# Mutating a minibinder against a viral metagenome glycosyltransferase

The target was a glycosyltransferase from a viral metagenome.

Target sequence: MRYLVFTSAGDNTNFDTLWIADDQPYDIYVVYYGDSDERWNRYKAKVKYAERRKGSKFQNFYHVYTHMAELVSEYDYVFILDDDILISPKDINAMFHIAEQYDLLICQPAFENRSIISHPITKRSRGILLAYTNFVEVNVPLYSRAALAKLMSLYDTSLIGWGVDYLSVFANGIAHTDRYAIVHSIGCSNPTLKDKGLVDRELELIPDWDKRKELWLDYASKHGFYSYPLTTYKTLTLTDDQEV

Starting minibinder: SRLDRYVRMALRQNGDLDIFDFRYERIDDDDDDDDDDDWERYRVFSGDELVAIVFVYRGEVSVELI

Structure prediction before any mutation:
Amino acid sequence: MRYLVFTSAGDNTNFDTLWIADDQPYDIYVVYYGDSDERWNRYKAKVKYAERRKGSKFQNFYHVYTHMAELVSEYDYVFILDDDILISPKDINAMFHIAEQYDLLICQPAFENRSIISHPITKRSRGILLAYTNFVEVNVPLYSRAALAKLMSLYDTSLIGWGVDYLSVFANGIAHTDRYAIVHSIGCSNPTLKDKGLVDRELELIPDWDKRKELWLDYASKHGFYSYPLTTYKTLTLTDDQEV
Amino acid sequence: SRLDRYVRMALRQNGDLDIFDFRYERIDDDDDDDDDDDWERYRVFSGDELVAIVFVYRGEVSVELI
Repeated sequence: MRYLVFTSAGDNTNFDTLWIADDQPYDIYVVYYGDSDERWNRYKAKVKYAERRKGSKFQNFYHVYTHMAELVSEYDYVFILDDDILISPKDINAMFHIAEQYDLLICQPAFENRSIISHPITKRSRGILLAYTNFVEVNVPLYSRAALAKLMSLYDTSLIGWGVDYLSVFANGIAHTDRYAIVHSIGCSNPTLKDKGLVDRELELIPDWDKRKELWLDYASKHGFYSYPLTTYKTLTLTDDQEV
Repeated sequence: SRLDRYVRMALRQNGDLDIFDFRYERIDDDDDDDDDDDWERYRVFSGDELVAIVFVYRGEVSVELI
């Protein structure tokens, strides 16, 4: 199995210090959207694949998916992380193994209490291995090759980022109850603005940034995608997992 | 109601097609998340059986099936 971590990185990032280990089993593809040559050279030196491009994470990933299709097709799983996520190399590797072990189409780590938490179902609960859901958040999704191909067949670069998590599930089948998961046994943190000390204004320069949700709603309306509750169907406890 | 609709949608997706009369019991918040949140939490019963926990957060409905 081959594992790829993708991130679109700005000037205030955590990937180049926190996600890297000498014996990491995954490759990293970074797209740098900032303007610093010093940062570009530093990031480029630390990863297997590097590119400079203005855009949001999924706009830049779509470019890579289409421009470097042969390269991307060699990976069985792709972890598409926001560049400021606090997660260790050991935990990144564990996410890939859990996705493979449980045959997950899409999954994510769970957010620690001090993290920004936008959706209650993503908040880490102790004693739980994973929870099967119909939702994996756009900031930390890990895709199987099959799930990624279905998402990319529908993705439109007018979608900046908002709604790509919903699109992922519509593309791969909203009826699944055991193919999407929040992996509670593995935690991560989405740092607050206070923790970062600065708002990242570069992403706000993307055309129509203020219309991100409206762009999704228009897209969803055109495709007949409906609102649905974010649902946890079943949890596996660490004890239950040991009996399998 | 909107909660009824969403609870039925989640149950239907899980194959539970015949559960439709719900009684809701609000879960009182006594943790430190109260300062930060518009969270409302409800136990959802069909008869005496707990069938779901419902969360409402900033207009978003989430359902945890039992």

All structures, gains, losses and neutral effects described here were computed, not measured.

## 1. S62->T

The binder mutation S62->T left predicted binding essentially unchanged, and the starting design remained the lead. On strand 4, S62 only grazed target I121 and L230. Threonine's extra methyl group brought fuller contact with both, but closer contact did not translate into a benefit.

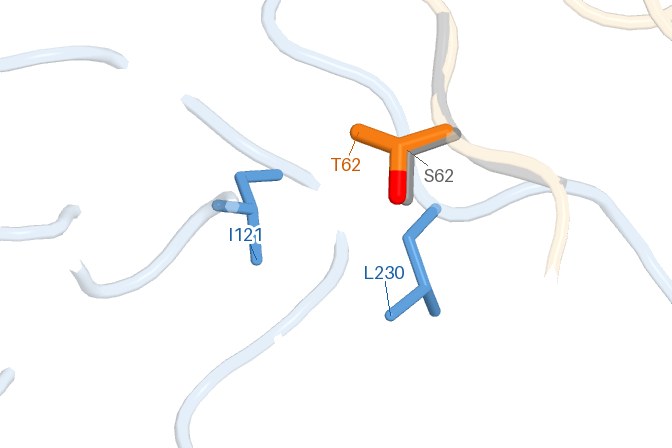
S62->T beside target I121 and L230, with the old side chain gray, the new one orange and target residues blue. Only one of the repeated predictions is pictured each time, with dashes for its possible hydrogen bonds; only those that persist from model to model count as bonds in the text.

## 2. S62->I

S62->I caused a large predicted loss and was discarded. The design could not be placed reliably on the target, so its contacts were unknown. Since threonine had been tolerated, the larger isoleucine may have exceeded the room available beside target I121 and L230.

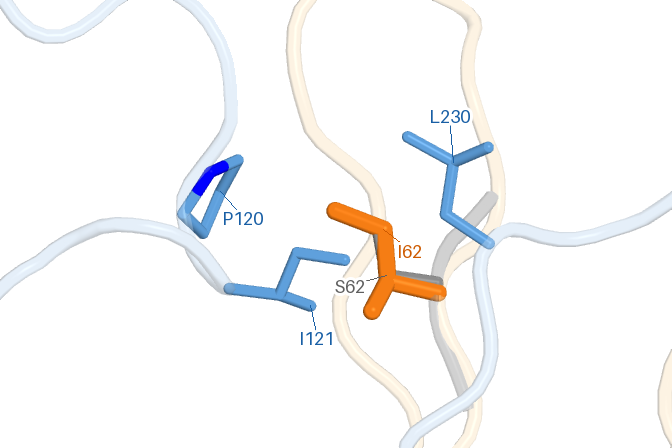
S62->I laid onto the earlier design's pose, near target P120, I121 and L230.

## 3. E64->I

With E64->I, predicted binding was stronger, and this design became the current lead. Both side chains rested against target T232. Isoleucine probably offered a better nonpolar partner for that threonine's methyl group, and its beta-branched shape may also have stabilized binder strand 4.

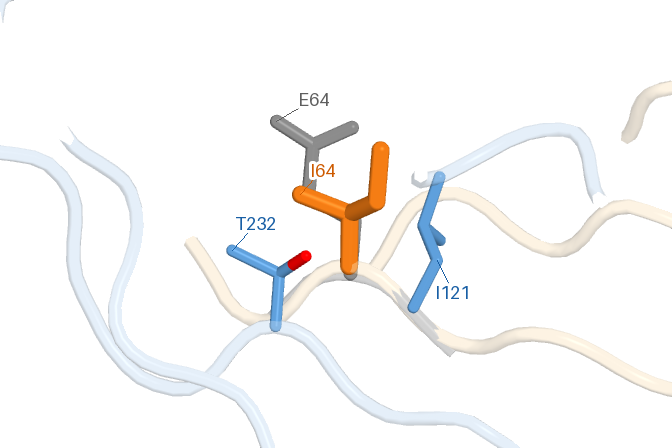
E64->I with target I121 and T232.

## 4. S62->T

On the lead carrying I64, S62->T weakened predicted binding and was dropped. Serine contacted target L230, while threonine also reached I121, and binder V61 gained contact with target P229. However, binder W39 lost target I117 and K123, and binder F55 lost target P120. A closer fit along strand 4 apparently came at the expense of another part of the interface.

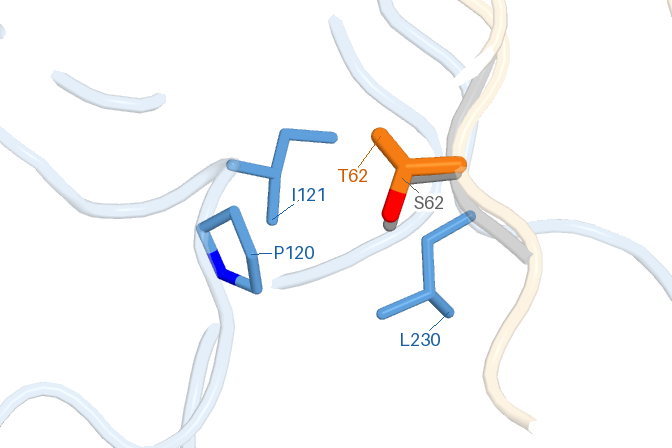
S62->T among target P120, I121 and L230.

## 5. D28->P

D28->P made no appreciable difference to predicted binding and was not kept. Neither residue at this binder loop position made lasting contact with the target. Proline can stiffen a loop, but any such effect brought no evident advantage.

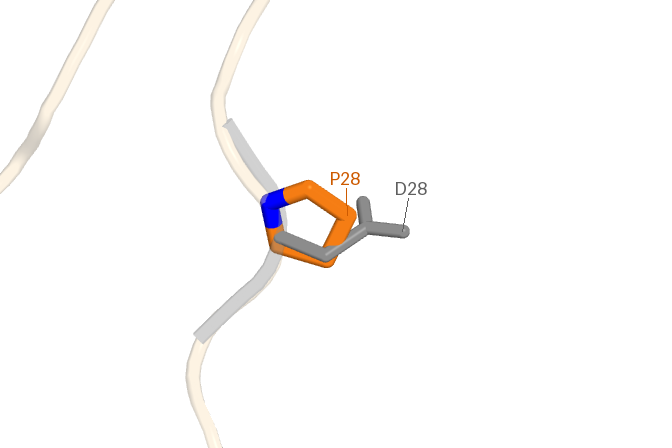
D28->P, with no target residue close enough to be drawn.

## 6. M9->F

Predicted binding held steady with M9->F, so the current lead kept its methionine. From binder helix 1, both side chains lay against target Y226, Y228 and P229. This patch of rings seemed to accept a flexible nonpolar chain and an aromatic one about equally.

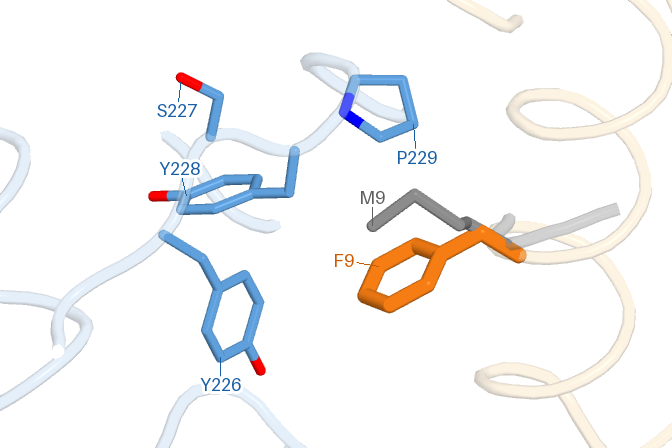
M9->F beside target Y226, S227, Y228 and P229.

## 7. Y57->F

Y57->F was neutral in the predictions and was not carried forward. On binder strand 3, phenylalanine preserved tyrosine's contacts with target S118 and P120. The two differ only by a hydroxyl group, suggesting that the ring supplied the useful contact.

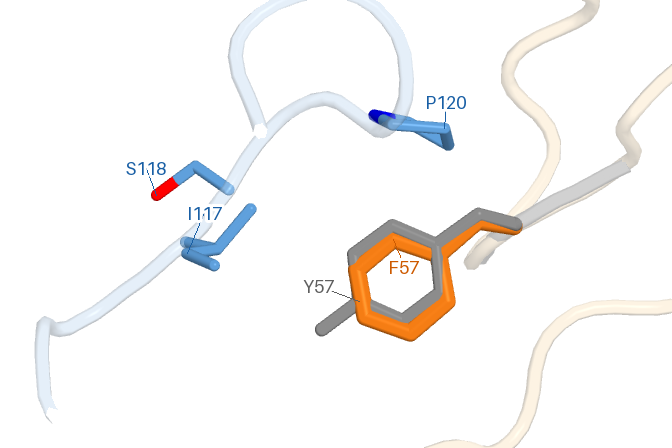
Y57->F with target I117, S118 and P120.

## 8. Q13->M

Q13->M produced a predicted gain and joined the current lead. On binder helix 1, glutamine had hydrogen-bonded to the backbone of target I174 and A175 and touched A175 and Y233. Methionine gave up those bonds and nestled among target N134, I174, Y228 and Y233.

Elsewhere, binder V63 lost contact with target P229, and binder L65 with target Y233. Fitting a flexible, nonpolar side chain into a largely hydrophobic site plausibly outweighed these costs, especially as hydrogen bonds at an interface must compete with bonds to water.

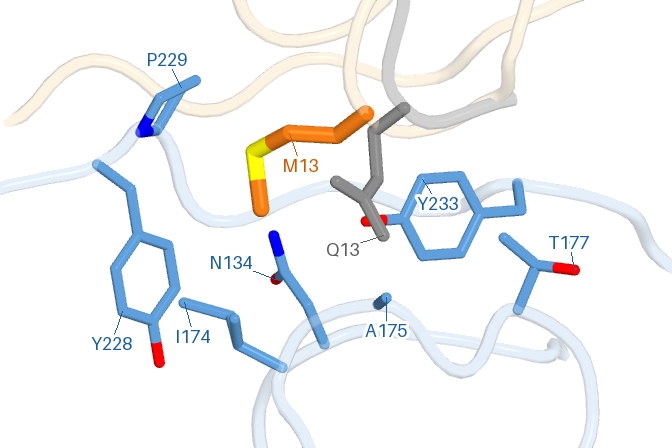
Q13->M among target residues including N134, I174, A175, Y228 and Y233.

## 9. Y57->F

Repeated on the lead containing M13, Y57->F again left predicted binding about the same, and tyrosine stayed. Either ring met target S118 and P120, so the hydroxyl appeared dispensable in this background too.

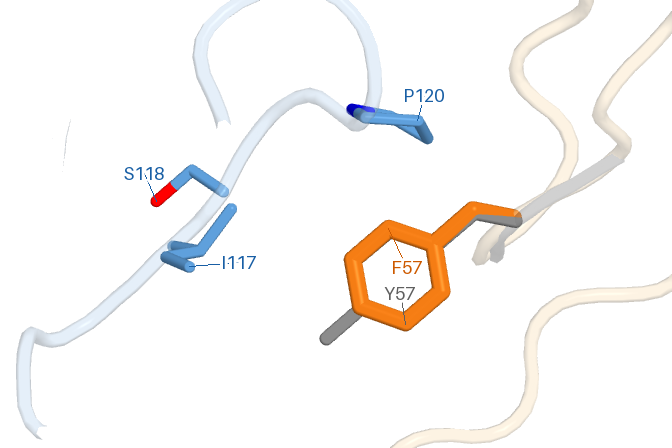
Y57->F near target I117, S118 and P120.

## 10. N14->S/I64->Y

The pair N14->S/I64->Y made predicted binding much weaker and was rejected. In the current lead, N14 on helix 1 lay against target Y233, and I64 against target T232. The variant yielded no dependable model of the complex. Serine may have been too short or tyrosine too bulky, but their effects could not be separated.

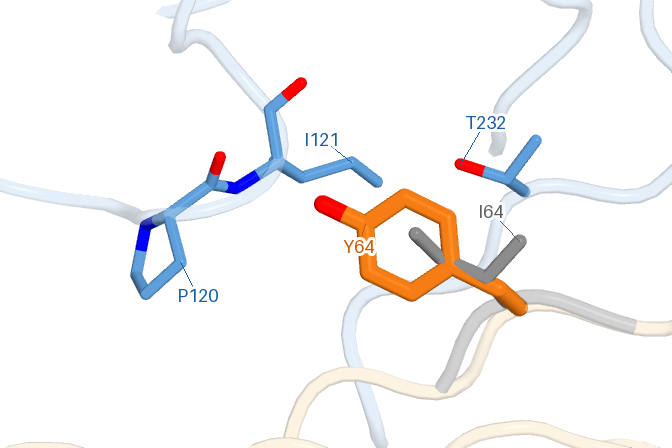
I64->Y with target P120, I121 and T232.

## 11. I64->H/L65->S

I64->H/L65->S brought a large predicted loss, leaving the current lead in place. Binder I64 had contacted target T232, while binder L65 leaned on target T231 and formed a backbone hydrogen bond with T232. The variant's placement was uncertain. Making both positions more polar probably removed useful hydrophobic surface from strand 4, although this design alone could not assign the loss to either mutation.

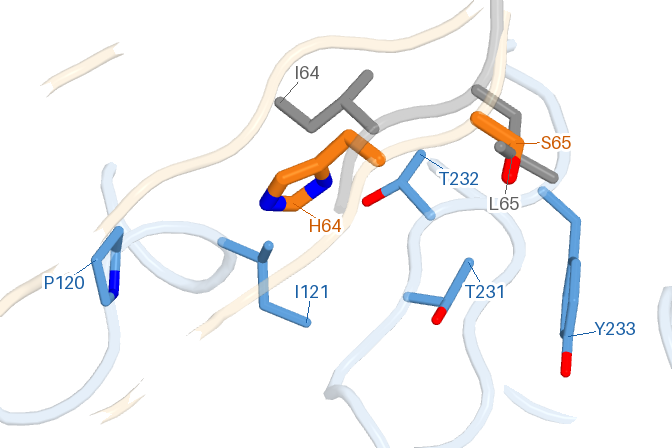
I64->H/L65->S overlaid on the earlier design's pose, with target P120, I121, T231, T232 and Y233.

## 12. F55->R

After F55->R, predicted binding was weaker, and the mutation was set aside. On binder strand 3, phenylalanine had rested against target P120, whereas arginine hydrogen-bonded to that residue's backbone. The new bond apparently did not compensate for the lost nonpolar contact with the proline.

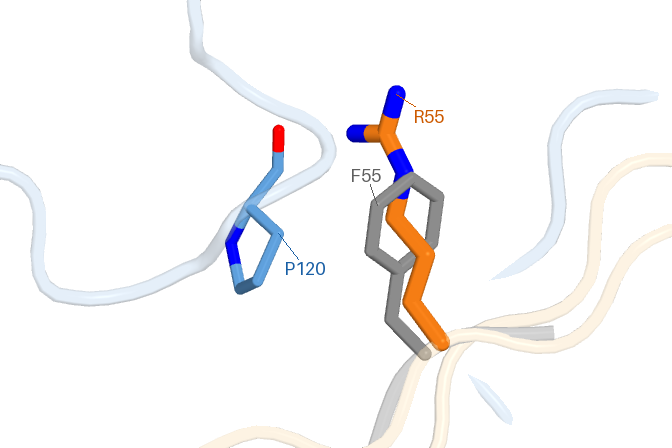
F55->R beside target P120.

## 13. L65->N

L65->N sharply weakened predicted binding and was not retained. Leucine had provided side-chain contact with target T231 and backbone pairing with T232, but no reliable arrangement emerged for the variant. Asparagine is similar in size, yet polar and less suited to strands, so it may have disrupted both roles. This single mutation showed that position 65 was sensitive on its own.

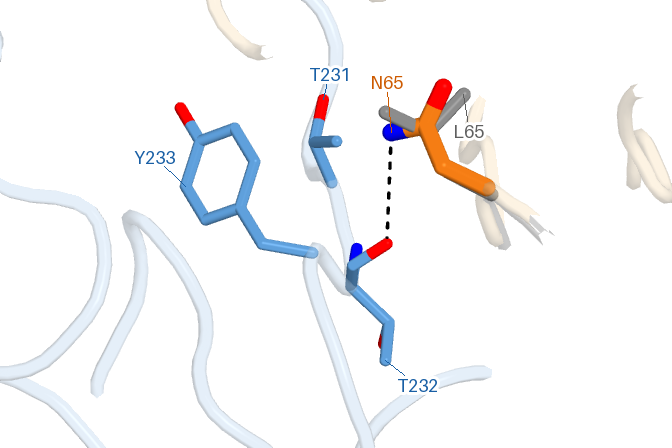
L65->N with target T231, T232 and Y233.

## 14. V51->I/F55->I

Together, V51->I/F55->I strengthened predicted binding, and both entered the current lead. Both sat on binder strand 3. Position 51 had no persistent target contact before or after, while I55 maintained the contact with target P120. Unlike arginine, isoleucine kept that contact nonpolar. A better fit there or a more stable binder sheet could explain the result, but neither mutation was tested alone.

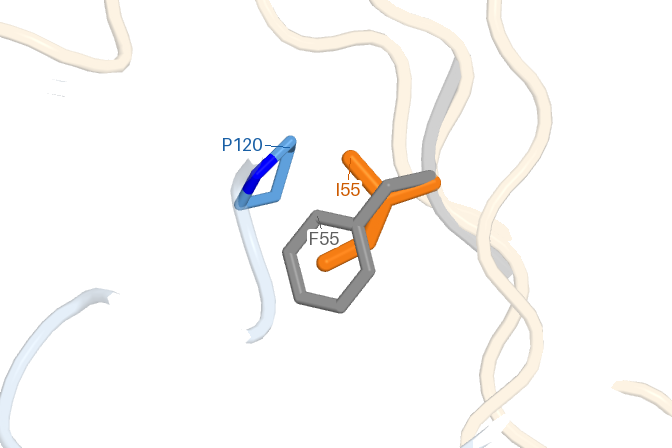
F55->I beside target P120.

## 15. S46->V

S46->V gave a predicted gain and was carried forward. Neither serine nor valine, on binder strand 2, engaged the target consistently, so the contacts did not explain the result. Valine favors strands and may have helped by supporting the binder's fold.

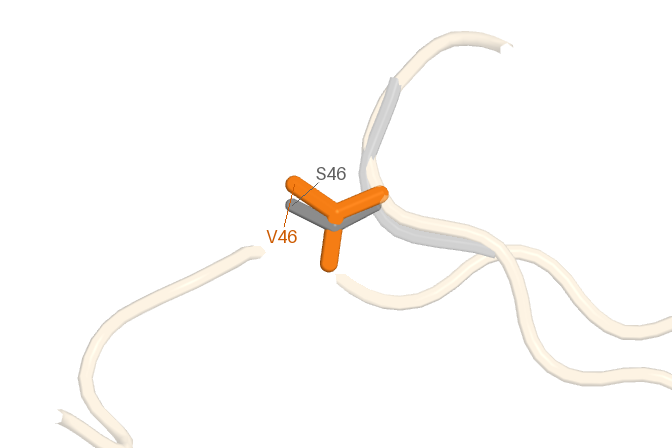
S46->V, with no target residue near enough to be shown.

## 16. S62->T

On the lead that now included V46, S62->T had a neutral predicted effect and was not adopted. Serine lightly brushed target P120, I121 and L230. Threonine settled against I121, while binder Y57 lost contact with target S118. As before, added contact at position 62 brought no net benefit.

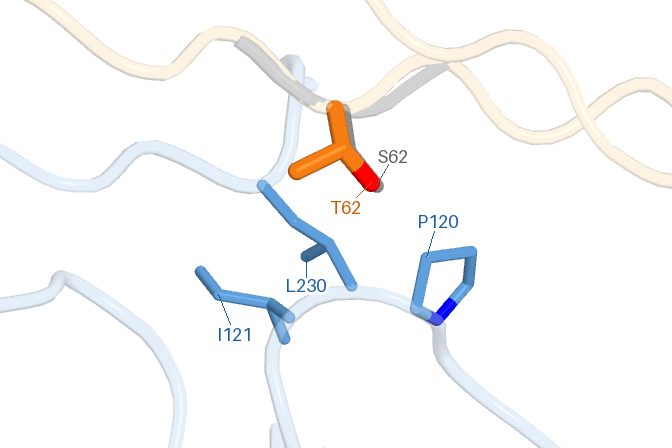
S62->T near target P120, I121 and L230.

## 17. D36->E

D36->E left predicted binding about level, and the current lead stood. Aspartate in this binder loop formed a salt bridge with target K123. The longer glutamate kept the bridge and also lay against the lysine, suggesting that either acidic side chain could serve.

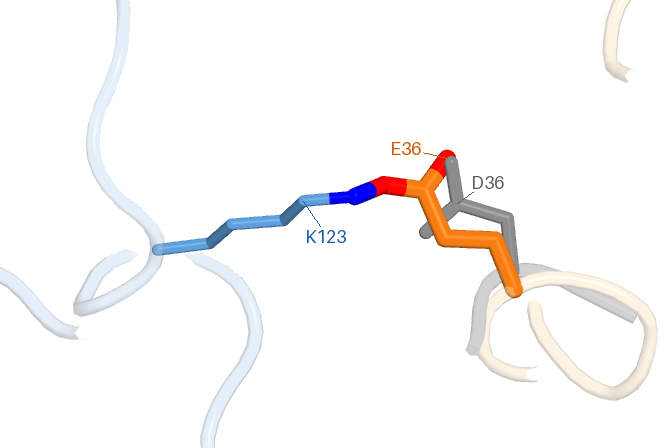
D36->E with target K123.

## The final design and what the target favors

Design 15 was the best overall, carrying Q13->M/S46->V/V51->I/F55->I/E64->I. Its predicted binding was much stronger than that of the starting design, and its interface was modelled with confidence.

Final minibinder: SRLDRYVRMALRMNGDLDIFDFRYERIDDDDDDDDDDDWERYRVFVGDELIAIVIVYRGEVSVILI

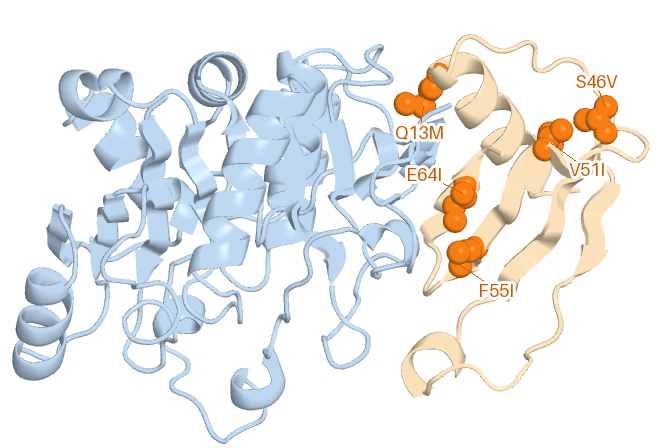
The whole final complex, with the target pale blue, the binder pale orange and side chains that differ from the start as orange spheres.

The predictions favored a binder strand paired with the target's backbone, with binder V61, V63 and L65 hydrogen-bonding along target L230 to T232. Nonpolar side chains suited this strand: isoleucine at 64 against target T232, and leucine at 65 against target T231. Nearby, binder E60 hydrogen-bonded to target H119, though it was never varied. Position 62 was best left small, as threonine never improved on serine.

On helix 1, the predictions favored methionine over glutamine at 13, among target I174, Y228 and Y233, and accepted methionine or phenylalanine at 9. Around target P120, they supported a nonpolar residue at binder position 55 and either aromatic ring tested at 57, alongside binder W39. Target K123 paired with binder D35 and D36, and glutamate served equally well at 36. Away from the interface, strand-favoring valine was preferred to serine at binder position 46.

The changes to avoid, according to the predictions, were a polar residue at 65, isoleucine at 62, arginine at 55, and the pairs N14->S/I64->Y and I64->H/L65->S. At both 13 and 55, nonpolar contact fared better than a side-chain hydrogen bond to the target's backbone.